The most distinctive residue at this site is a glutamate on one of the target's helices, which a nanobody loop holds by hydrogen bonds from its backbone. The target is a bacterial DUF1844 domain-containing protein, possibly just one domain of it, and the binder is a 115-residue nanobody (VHH). All structures here are computer models, and all effects on binding are predicted from them rather than measured.

Target sequence: MNEEMKNEEQKNSTEKKKEYKPPRFLELVLSVAAGALQALELGVPDKEGKKEKPNLELARYSIDMLELLRNKTNGNLEEEEERFMQEMLHQLRLRYVEAAKQSKEAK

Starting nanobody: QVQLQESGGGLVQAGGSLRLSCAVSGIPVSSTMNYWYRQAPGKQRELVAIIAKKGLAFYADSAKGRFTISRDNTKNTVYLQMDNLKPEDTAVYYCNAFTPKDSYWGQGTQVTVSS

The predicted pose of the binder on its target:
């Protein structure tokens, strides 16, 4: 009787259970930023040149939520975390302004 | 089951280049937002680059102009091209795939840049 094959099947079944991995601060930031990213990239043309209107309201809301997070964590971040928050907000705001201009130009 | 496997790390001299690969299985990479982050010994994790579902990319200030994130949906793989490497880029590099329901990480690949 091959005990090893039975154990491997049971182990594999058990090992397929998803291990919980606690979130890190960076992943919280990315969770909040993701709404803005998704809303803004709607206006990016696909391979066939087709594009949708960016969701500027959702983008604005998500950017404002990230700003709220920055304000509530002020003085409590590692230097690299603070720098990432600042850079993400800066880049999202630039992309928001560009998307808003393109929507007004009807292009 | 979703799995991510990083590869392409190694030892390189300052000024050199490496291309990291993140092979994704169990989920179409086209349905995810993907990012690379890194962690040097004794430091916190630092975001390097993000690519959104339709290809909009962001870069940390430390990576801007030197690194390029890309994705090949037919190979289900995310890449990080790293040029003009510096000793301060030495770290373990991790890829991630993010969806509204979950976040998946790889085990990392070591990049060591000698001066």
């Amino acid at each position: 009787m091959n005990e090893e094959m039975k154990n491997e099947e049971q182990k594999n079944s058990t090992e397929k259970k998803k291990e919980y991995k606690p979130p890190r601060f960076l992943e919280l930031v990315l969770s909040v930023a993701a709404g803005a990213l998704q809303a803004l990239e709607l206006g990016v043309p696909d391979k066939e040149g087709k594009k949708e209107k960016p969701n500027l309201e959702l983008a604005r809301y998500s950017i404002d939520m990230l700003e709220l997070l920055r304000n509530k964590t002020n003085g409590n971040l590692e230097e690299e975390e603070e720098r990432f928050m600042q850079e993400m907000l800066h880049q999202l705001r630039l992309r928001y302004v560009e998307a808003a201009k393109q929507s007004k130009e009807a292009k | 089951q979703v799995q991510l496997q990083e590869s392409g790390g190694g030892l390189v001299q300052a000024g050199g280049s490496l291309r990291l690969s993140c092979a994704v299985s169990g989920i179409p990479v086209s349905s995810t937002m993907n990012y690379w982050y890194r962690q040097a010994p004794g430091k916190q994790r630092e975001l390097v680059a993000i690519i959104a579902k339709k290809g909009l990319a962001f870069y940390a200030d430390s990576a801007k102009g030197r690194f390029t994130i890309s994705r090949d949906n037919t190979k289900n793989t995310v890449y990080l091209q790293m040029d003009n490497l510096k000793p301060e880029d030495t770290a373990v590099y991790y890829c991630n795939a993010f969806t509204p329901k979950d976040s998946y990480w790889g085990q990392g690949t070591q990049v060591t840049v000698s001066s």

Residues are numbered sequentially along each chain, not by an antibody scheme. The glutamate is target Glu41, held by the nanobody's CDR2 loop. Around it lies a mostly helical site, with a nonpolar patch that includes target Leu26, Leu30, Leu37 and Phe84. Every swap is made in the nanobody, and each mutant is compared with the current lead, at first the starting design.

## Mutant 1: Tyr59→His

Tyr59, in CDR2, only grazes target Glu87. With histidine in its place, the modelled interface deteriorates. The mutant has no reliable pose, and so faint an original contact does little to explain the loss.

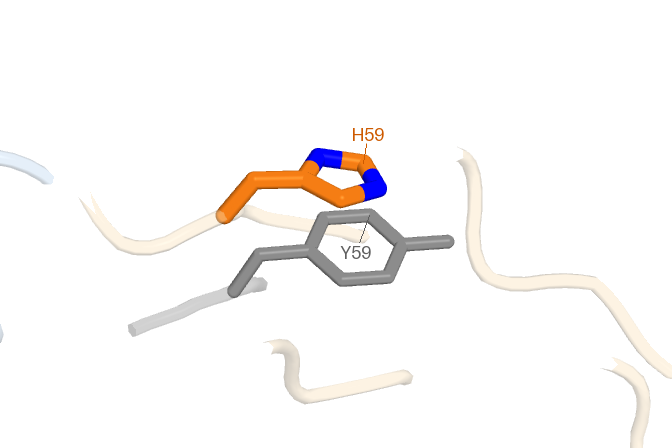
Tyr59→His, old side chain gray and new orange; target residues, blue in these close-ups, are too distant to appear here. In every panel, a dashed line is a polar contact in that particular model; only those that persist from model to model count as bonds in the text.

## Mutant 2: Tyr35→Gly

Tyr35, in CDR1, rests against target Leu30, and glycine removes its side chain altogether. The calculation favors the swap, and this mutant becomes the current lead. Gly35 makes no stable target contact, but the nanobody's Trp105 trades target Arg24 for Leu26, a nonpolar partner for its ring. Removing the tyrosine may let the neighboring side chains settle better against the helix.

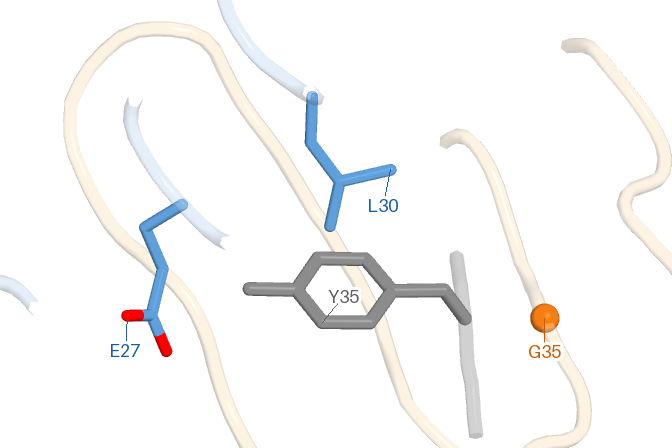
Tyr35→Gly, with target Glu27 and Leu30.

## Mutant 3: Phe98→Leu

In CDR3, Phe98 lies against target Leu30 and Ser31. Predicted affinity is lower with leucine. Leu98 has no lasting contact with the target, and the nanobody's Trp105 loses target Leu26. Leucine is still hydrophobic, but it probably lacks the reach and flat face of the ring.

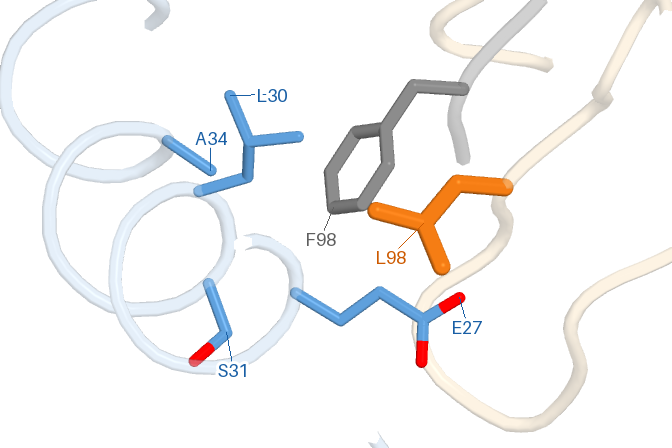
Phe98→Leu, with target Glu27, Leu30, Ser31 and Ala34.

## Mutant 4: Ala52→Leu

Ala52, in CDR2, is in light contact with target Leu37 and Glu41. Leucine here is strongly disfavored by the calculation. No dependable pose emerges, which suggests that there is too little room for a branched side chain between the loop and the helix.

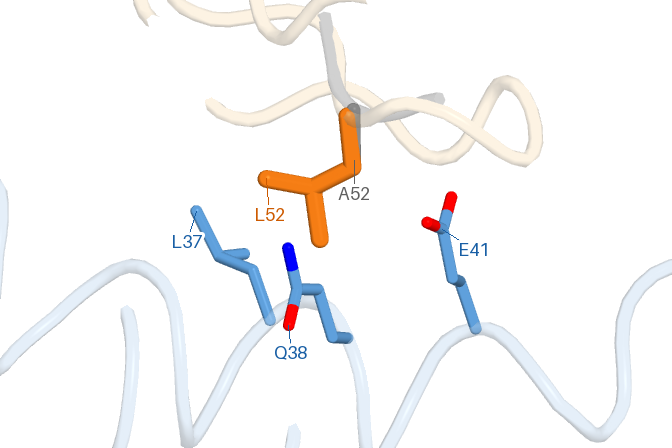
Ala52→Leu on the earlier design's pose, with target Leu37, Gln38 and Glu41.

## Mutant 5: Phe98→Met

Methionine, long and flexible, replaces the ring that covers target Leu30 and Ser31. The modelled interface deteriorates. Met98 keeps Leu30 but not Ser31, and the pose shifts. The nanobody's Ile50 picks up target Leu30 and its Phe58 moves from target Leu37 to Phe84 and Glu87, while its Gln44 and Trp105 lose target Glu80 and Leu26. As with leucine, hydrophobicity seems insufficient without the ring's shape.

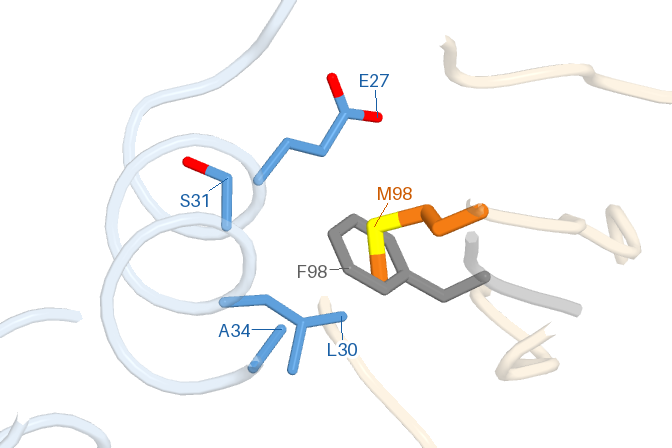
Phe98→Met, with target Glu27, Leu30, Ser31 and Ala34.

## Mutant 6: Leu56→Tyr

Leu56, in CDR2, nestles among target Leu40, Glu41 and Val44. With tyrosine, predicted affinity is much lower. The nanobody shifts, Tyr56 finds no consistent partner, and Trp105 comes away from target Leu26. A long, rigid ring probably cannot fit where the compact leucine sits.

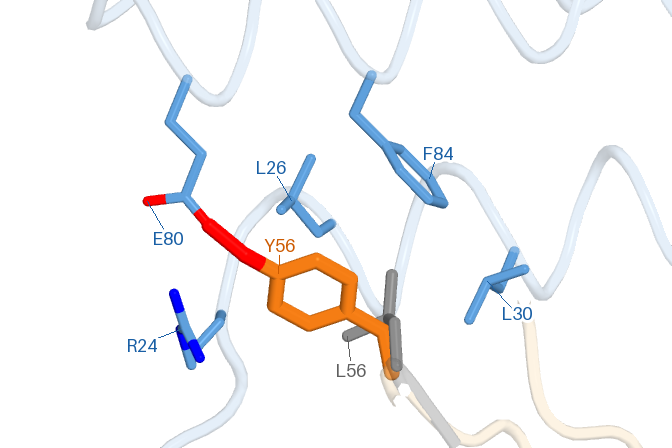
Leu56→Tyr with the old binder laid onto the new pose, showing target Arg24, Leu26, Leu30, Glu80 and Phe84.

## Mutant 7: Ile50→Trp

Ile50, also in CDR2, brushes target Leu30, Leu37 and Met88. Tryptophan makes the modelled interface deteriorate sharply, and the mutant cannot be placed with confidence. The surroundings are nonpolar, so size is the likely problem: light contacts need not mean there is space for an indole ring.

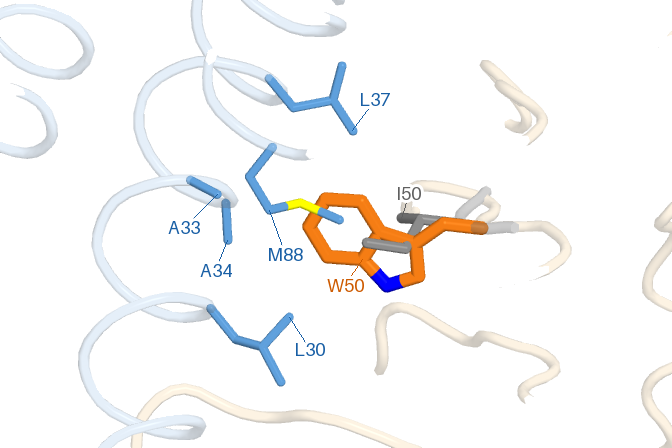
Ile50→Trp, with target Leu30, Ala33, Ala34, Leu37 and Met88.

## Mutant 8: Met33→Ser

Met33, in CDR1, lies across target Leu30 and Ala34. The calculation disfavors serine, which makes only a glancing contact with target Leu37. CDR3 adjusts: Phe98 exchanges target Ser31 for Leu37, and Pro100 meets target Ala34 and forms a backbone hydrogen bond to Ser31. These gains apparently cannot replace methionine's cover of a nonpolar surface.

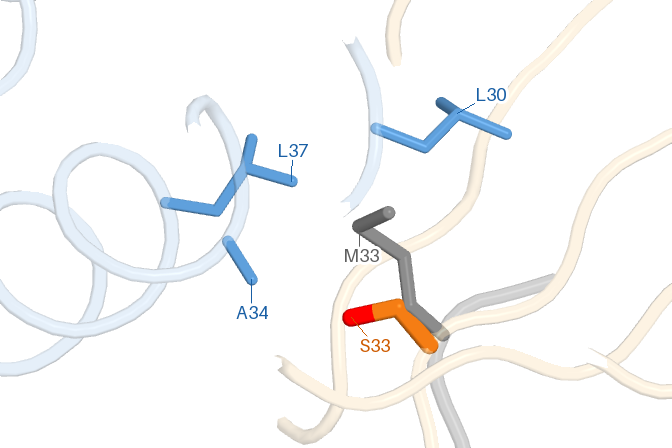
Met33→Ser, with target Leu30, Ala34 and Leu37.

## Mutant 9: Ala52→Gly

This swap removes the methyl group of Ala52, which skims target Leu37 and Glu41. Predicted affinity is higher, and the mutant takes over as the current lead, keeping Gly35. Gly52 touches the same residues just as lightly, and the gains come elsewhere. The nanobody's Leu56 reaches target Leu37, its Leu47 meets target Glu87, and its Asp61 hydrogen-bonds to target His90. Taken with the leucine result, this suggests a tight spot where less bulk, or a freer backbone, helps CDR2 seat itself.

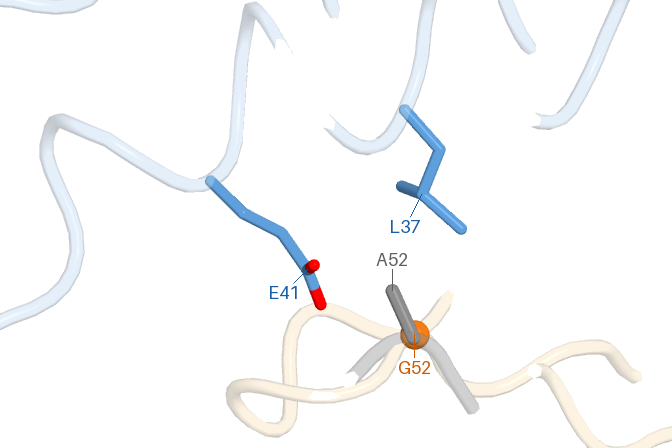
Ala52→Gly, with target Leu37 and Glu41.

## Mutant 10: Ile51→Leu

Ile51, in CDR2, has only a marginal contact with target Leu37, and leucine is its isomer. The swap is heavily disfavored by the calculation. Leu51 makes no stable target contact. The nanobody's Lys54 gains a hydrogen bond to the backbone of target Val44, but its Asp61 loses those to target His90 and Gln91, and its Gln44 leaves target Glu80. Such distant effects suggest that isoleucine's branching helps set the nanobody's own shape.

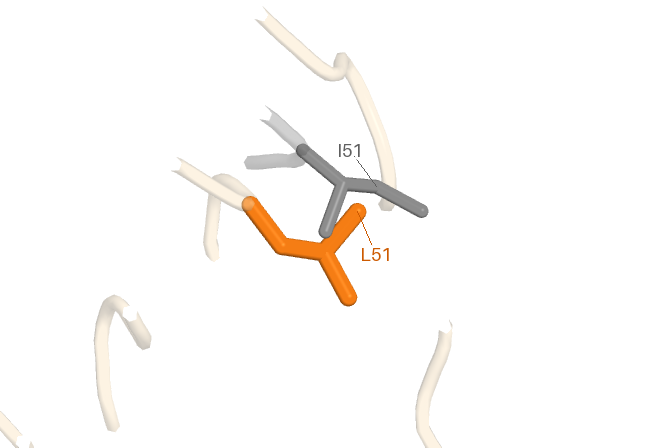
Ile51→Leu, with no target residue near enough to draw.

## Mutant 11: Tyr59→His

In the current lead, which carries Gly35 and Gly52, Tyr59 forms a backbone hydrogen bond to target Gln91. With histidine, the modelled interface improves, and this mutant becomes the current lead. His59 keeps the bond, while the nanobody's Phe98 gains target Glu27 and its Ala57 loses a backbone hydrogen bond to target Arg95. These contacts offer no clear cause. The same swap was disfavored in the starting design, so its effect appears to depend on one or both glycines.

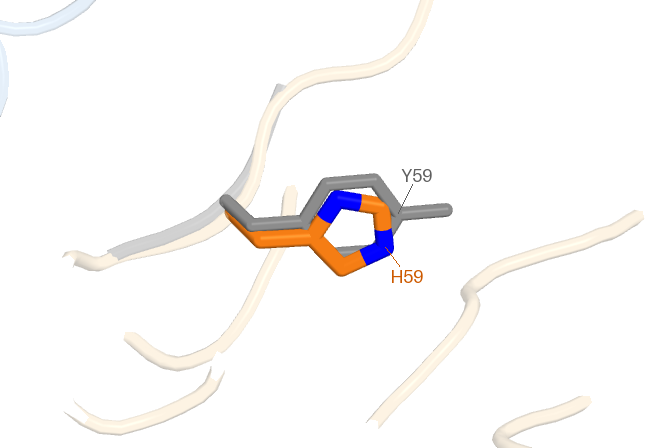
Tyr59→His, with no target residue within drawing range.

## Mutant 12: Leu56→Trp

Leu56 now contacts target Leu37, Leu40, Glu41 and Val44, and its backbone hydrogen-bonds to Glu41. Predicted affinity is far lower with tryptophan. Trp56 keeps Leu40, Glu41 and Val44 and reaches target Arg95, but loses Leu37 and the hydrogen bond. As the pose shifts, the nanobody's Gly55 also loses its bond to Glu41, and its Tyr37 and Gln44 leave target Phe84 and Glu79. Like tyrosine, tryptophan seems too bulky to let the loop stay in place.

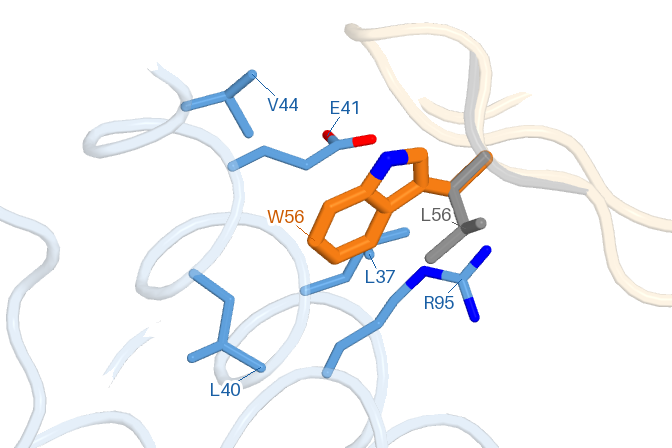
Leu56→Trp with the old binder laid onto the new pose, showing target Leu37, Leu40, Glu41, Val44 and Arg95.

## Mutant 13: Lys54→Arg

Lys54, in CDR2, leans on target Glu41 and hydrogen-bonds to it through the backbone. Arginine preserves the positive charge. The modelled interface deteriorates greatly, and no trustworthy pose is found. Charge alone is evidently not enough, and the broad guanidinium group may fit less well than lysine's slender chain.

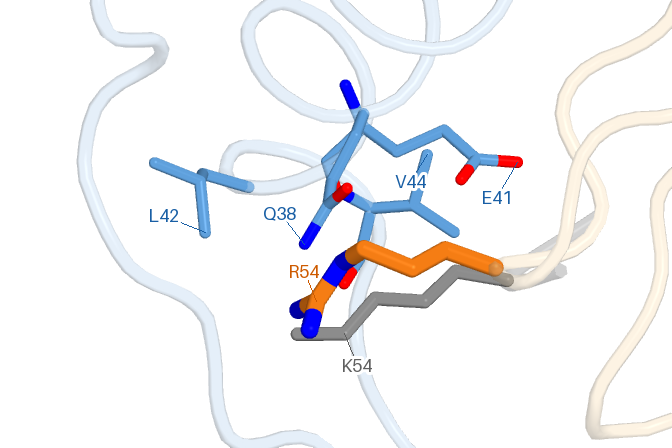
Lys54→Arg on the earlier design's pose, with target Gln38, Glu41, Leu42 and Val44.

## Mutant 14: Phe58→Leu

Phe58, in CDR2, sits against target Met88, Gln91, Leu92 and Arg95. With leucine, predicted affinity is essentially unchanged, and the current lead keeps phenylalanine. Leu58 retains these partners except Met88, which it exchanges for target Leu37. This spot appears to accept nonpolar bulk with or without a ring.

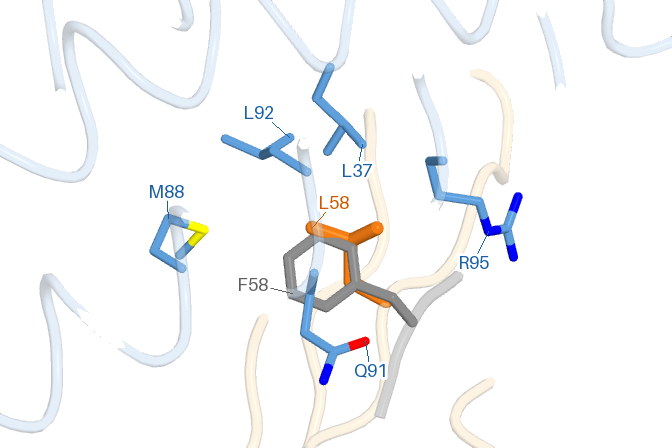
Phe58→Leu, with target Leu37, Met88, Gln91, Leu92 and Arg95.

## Mutant 15: Lys54→Ser

Serine shortens and neutralizes the side chain that lies along target Glu41, where the backbone of Lys54 also makes a hydrogen bond. The calculation strongly disfavors it. The nanobody adopts a different pose, with Ser54 just grazing target Phe84. Since neither arginine nor serine substitutes, lysine's particular combination of length, shape and charge may be what steadies this loop.

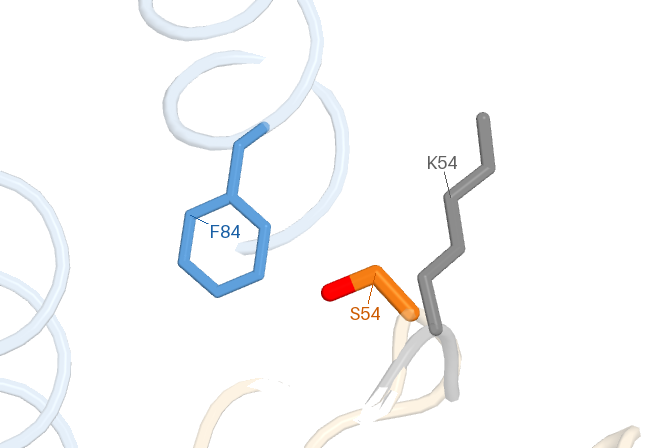
Lys54→Ser with the old binder laid onto the new pose, showing target Phe84.

## Mutant 16: Phe98→Asp

In the current lead, Phe98 spans target Glu27, Leu30 and Ser31. Aspartate leaves predicted affinity much lower. The pose shifts, and Asp98 ends up in faint contact with target Gln38 and Leu42. The nanobody's Met33 loses target Ala34, and its Gly55 and Asp61 lose their hydrogen bonds to target Glu41 and His90. Besides lacking the ring, aspartate would put a negative charge beside a leucine and a glutamate, which probably adds to the cost.

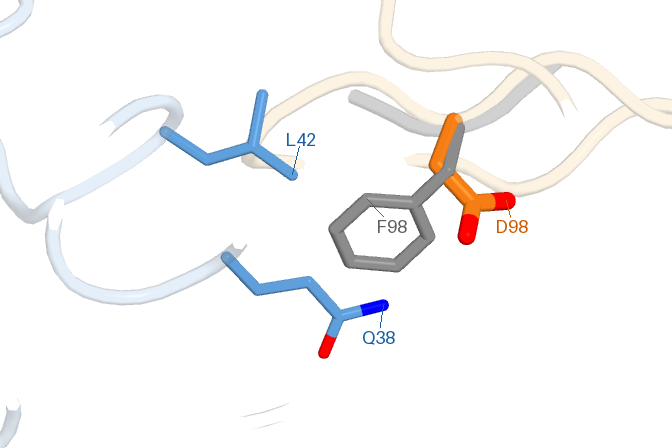
Phe98→Asp with the old binder laid onto the new pose, showing target Gln38 and Leu42.

## Mutant 17: Lys101→Ser

Lys101, in CDR3, has no persistent contact with the target. The calculation is about neutral toward serine, and the current lead stays. Ser101 does not engage the target either, as expected of a position outside the interface.

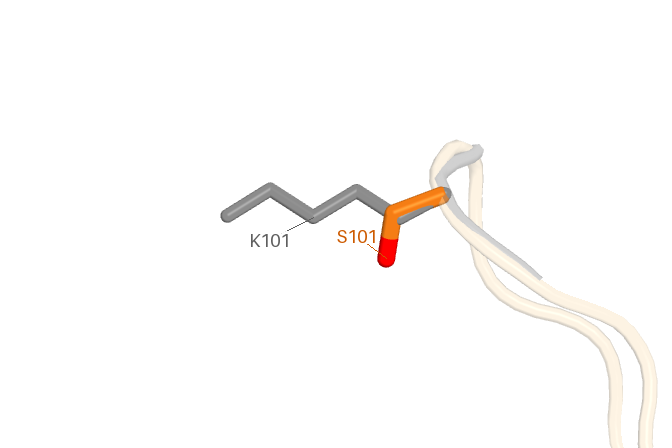
Lys101→Ser, with no target residue close enough to show.

## The best design

The best design is mutant 11, carrying Tyr35→Gly/Ala52→Gly/Tyr59→His. Its predicted affinity is far higher than that of the starting nanobody, and its interface is modelled with confidence. Every retained swap makes a side chain smaller, and the contacts gained belong to other residues.

Final nanobody: QVQLQESGGGLVQAGGSLRLSCAVSGIPVSSTMNGWYRQAPGKQRELVAIIGKKGLAFHADSAKGRFTISRDNTKNTVYLQMDNLKPEDTAVYYCNAFTPKDSYWGQGTQVTVSS

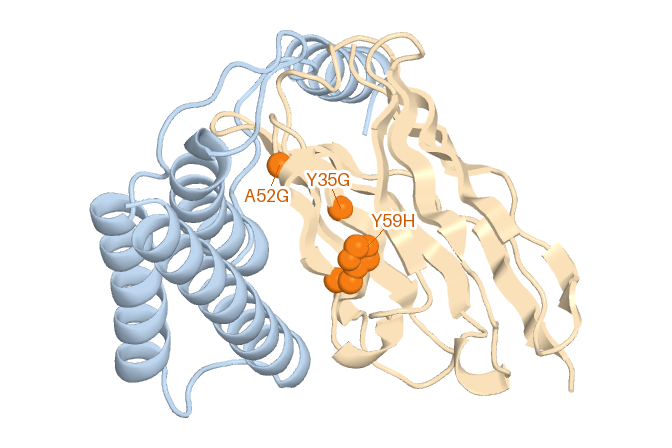
The whole final complex, target pale blue and nanobody pale orange, with side chains that differ from the start as orange spheres.

## What this target wants

The predictions favor a CDR2 loop that holds target Glu41 through the backbone of nanobody residues 53 to 56. They prefer lysine at 54, isoleucine at 51, and a compact leucine at 56 against target Leu37, Leu40 and Val44.

Over target Leu30 and its neighbors, they favor the nanobody's long, nonpolar Met33 and aromatic Phe98. Nanobody position 58 takes either phenylalanine or leucine against target Gln91, Leu92 and Arg95. Glycine is preferred at 35 and 52, and histidine at 59 is favored with those glycines present. The framework also contributes in the model, though it goes untested: Trp105 meets target Leu26, Tyr37 and Leu47 meet target Phe84, and Asp61 hydrogen-bonds to target His90 and Gln91.

The calculations argue against extra bulk at nanobody positions 50, 52 and 56, a short polar residue at 33, and a negative charge at 98. They also warn against assuming that conservative swaps at 51 and 54 are harmless.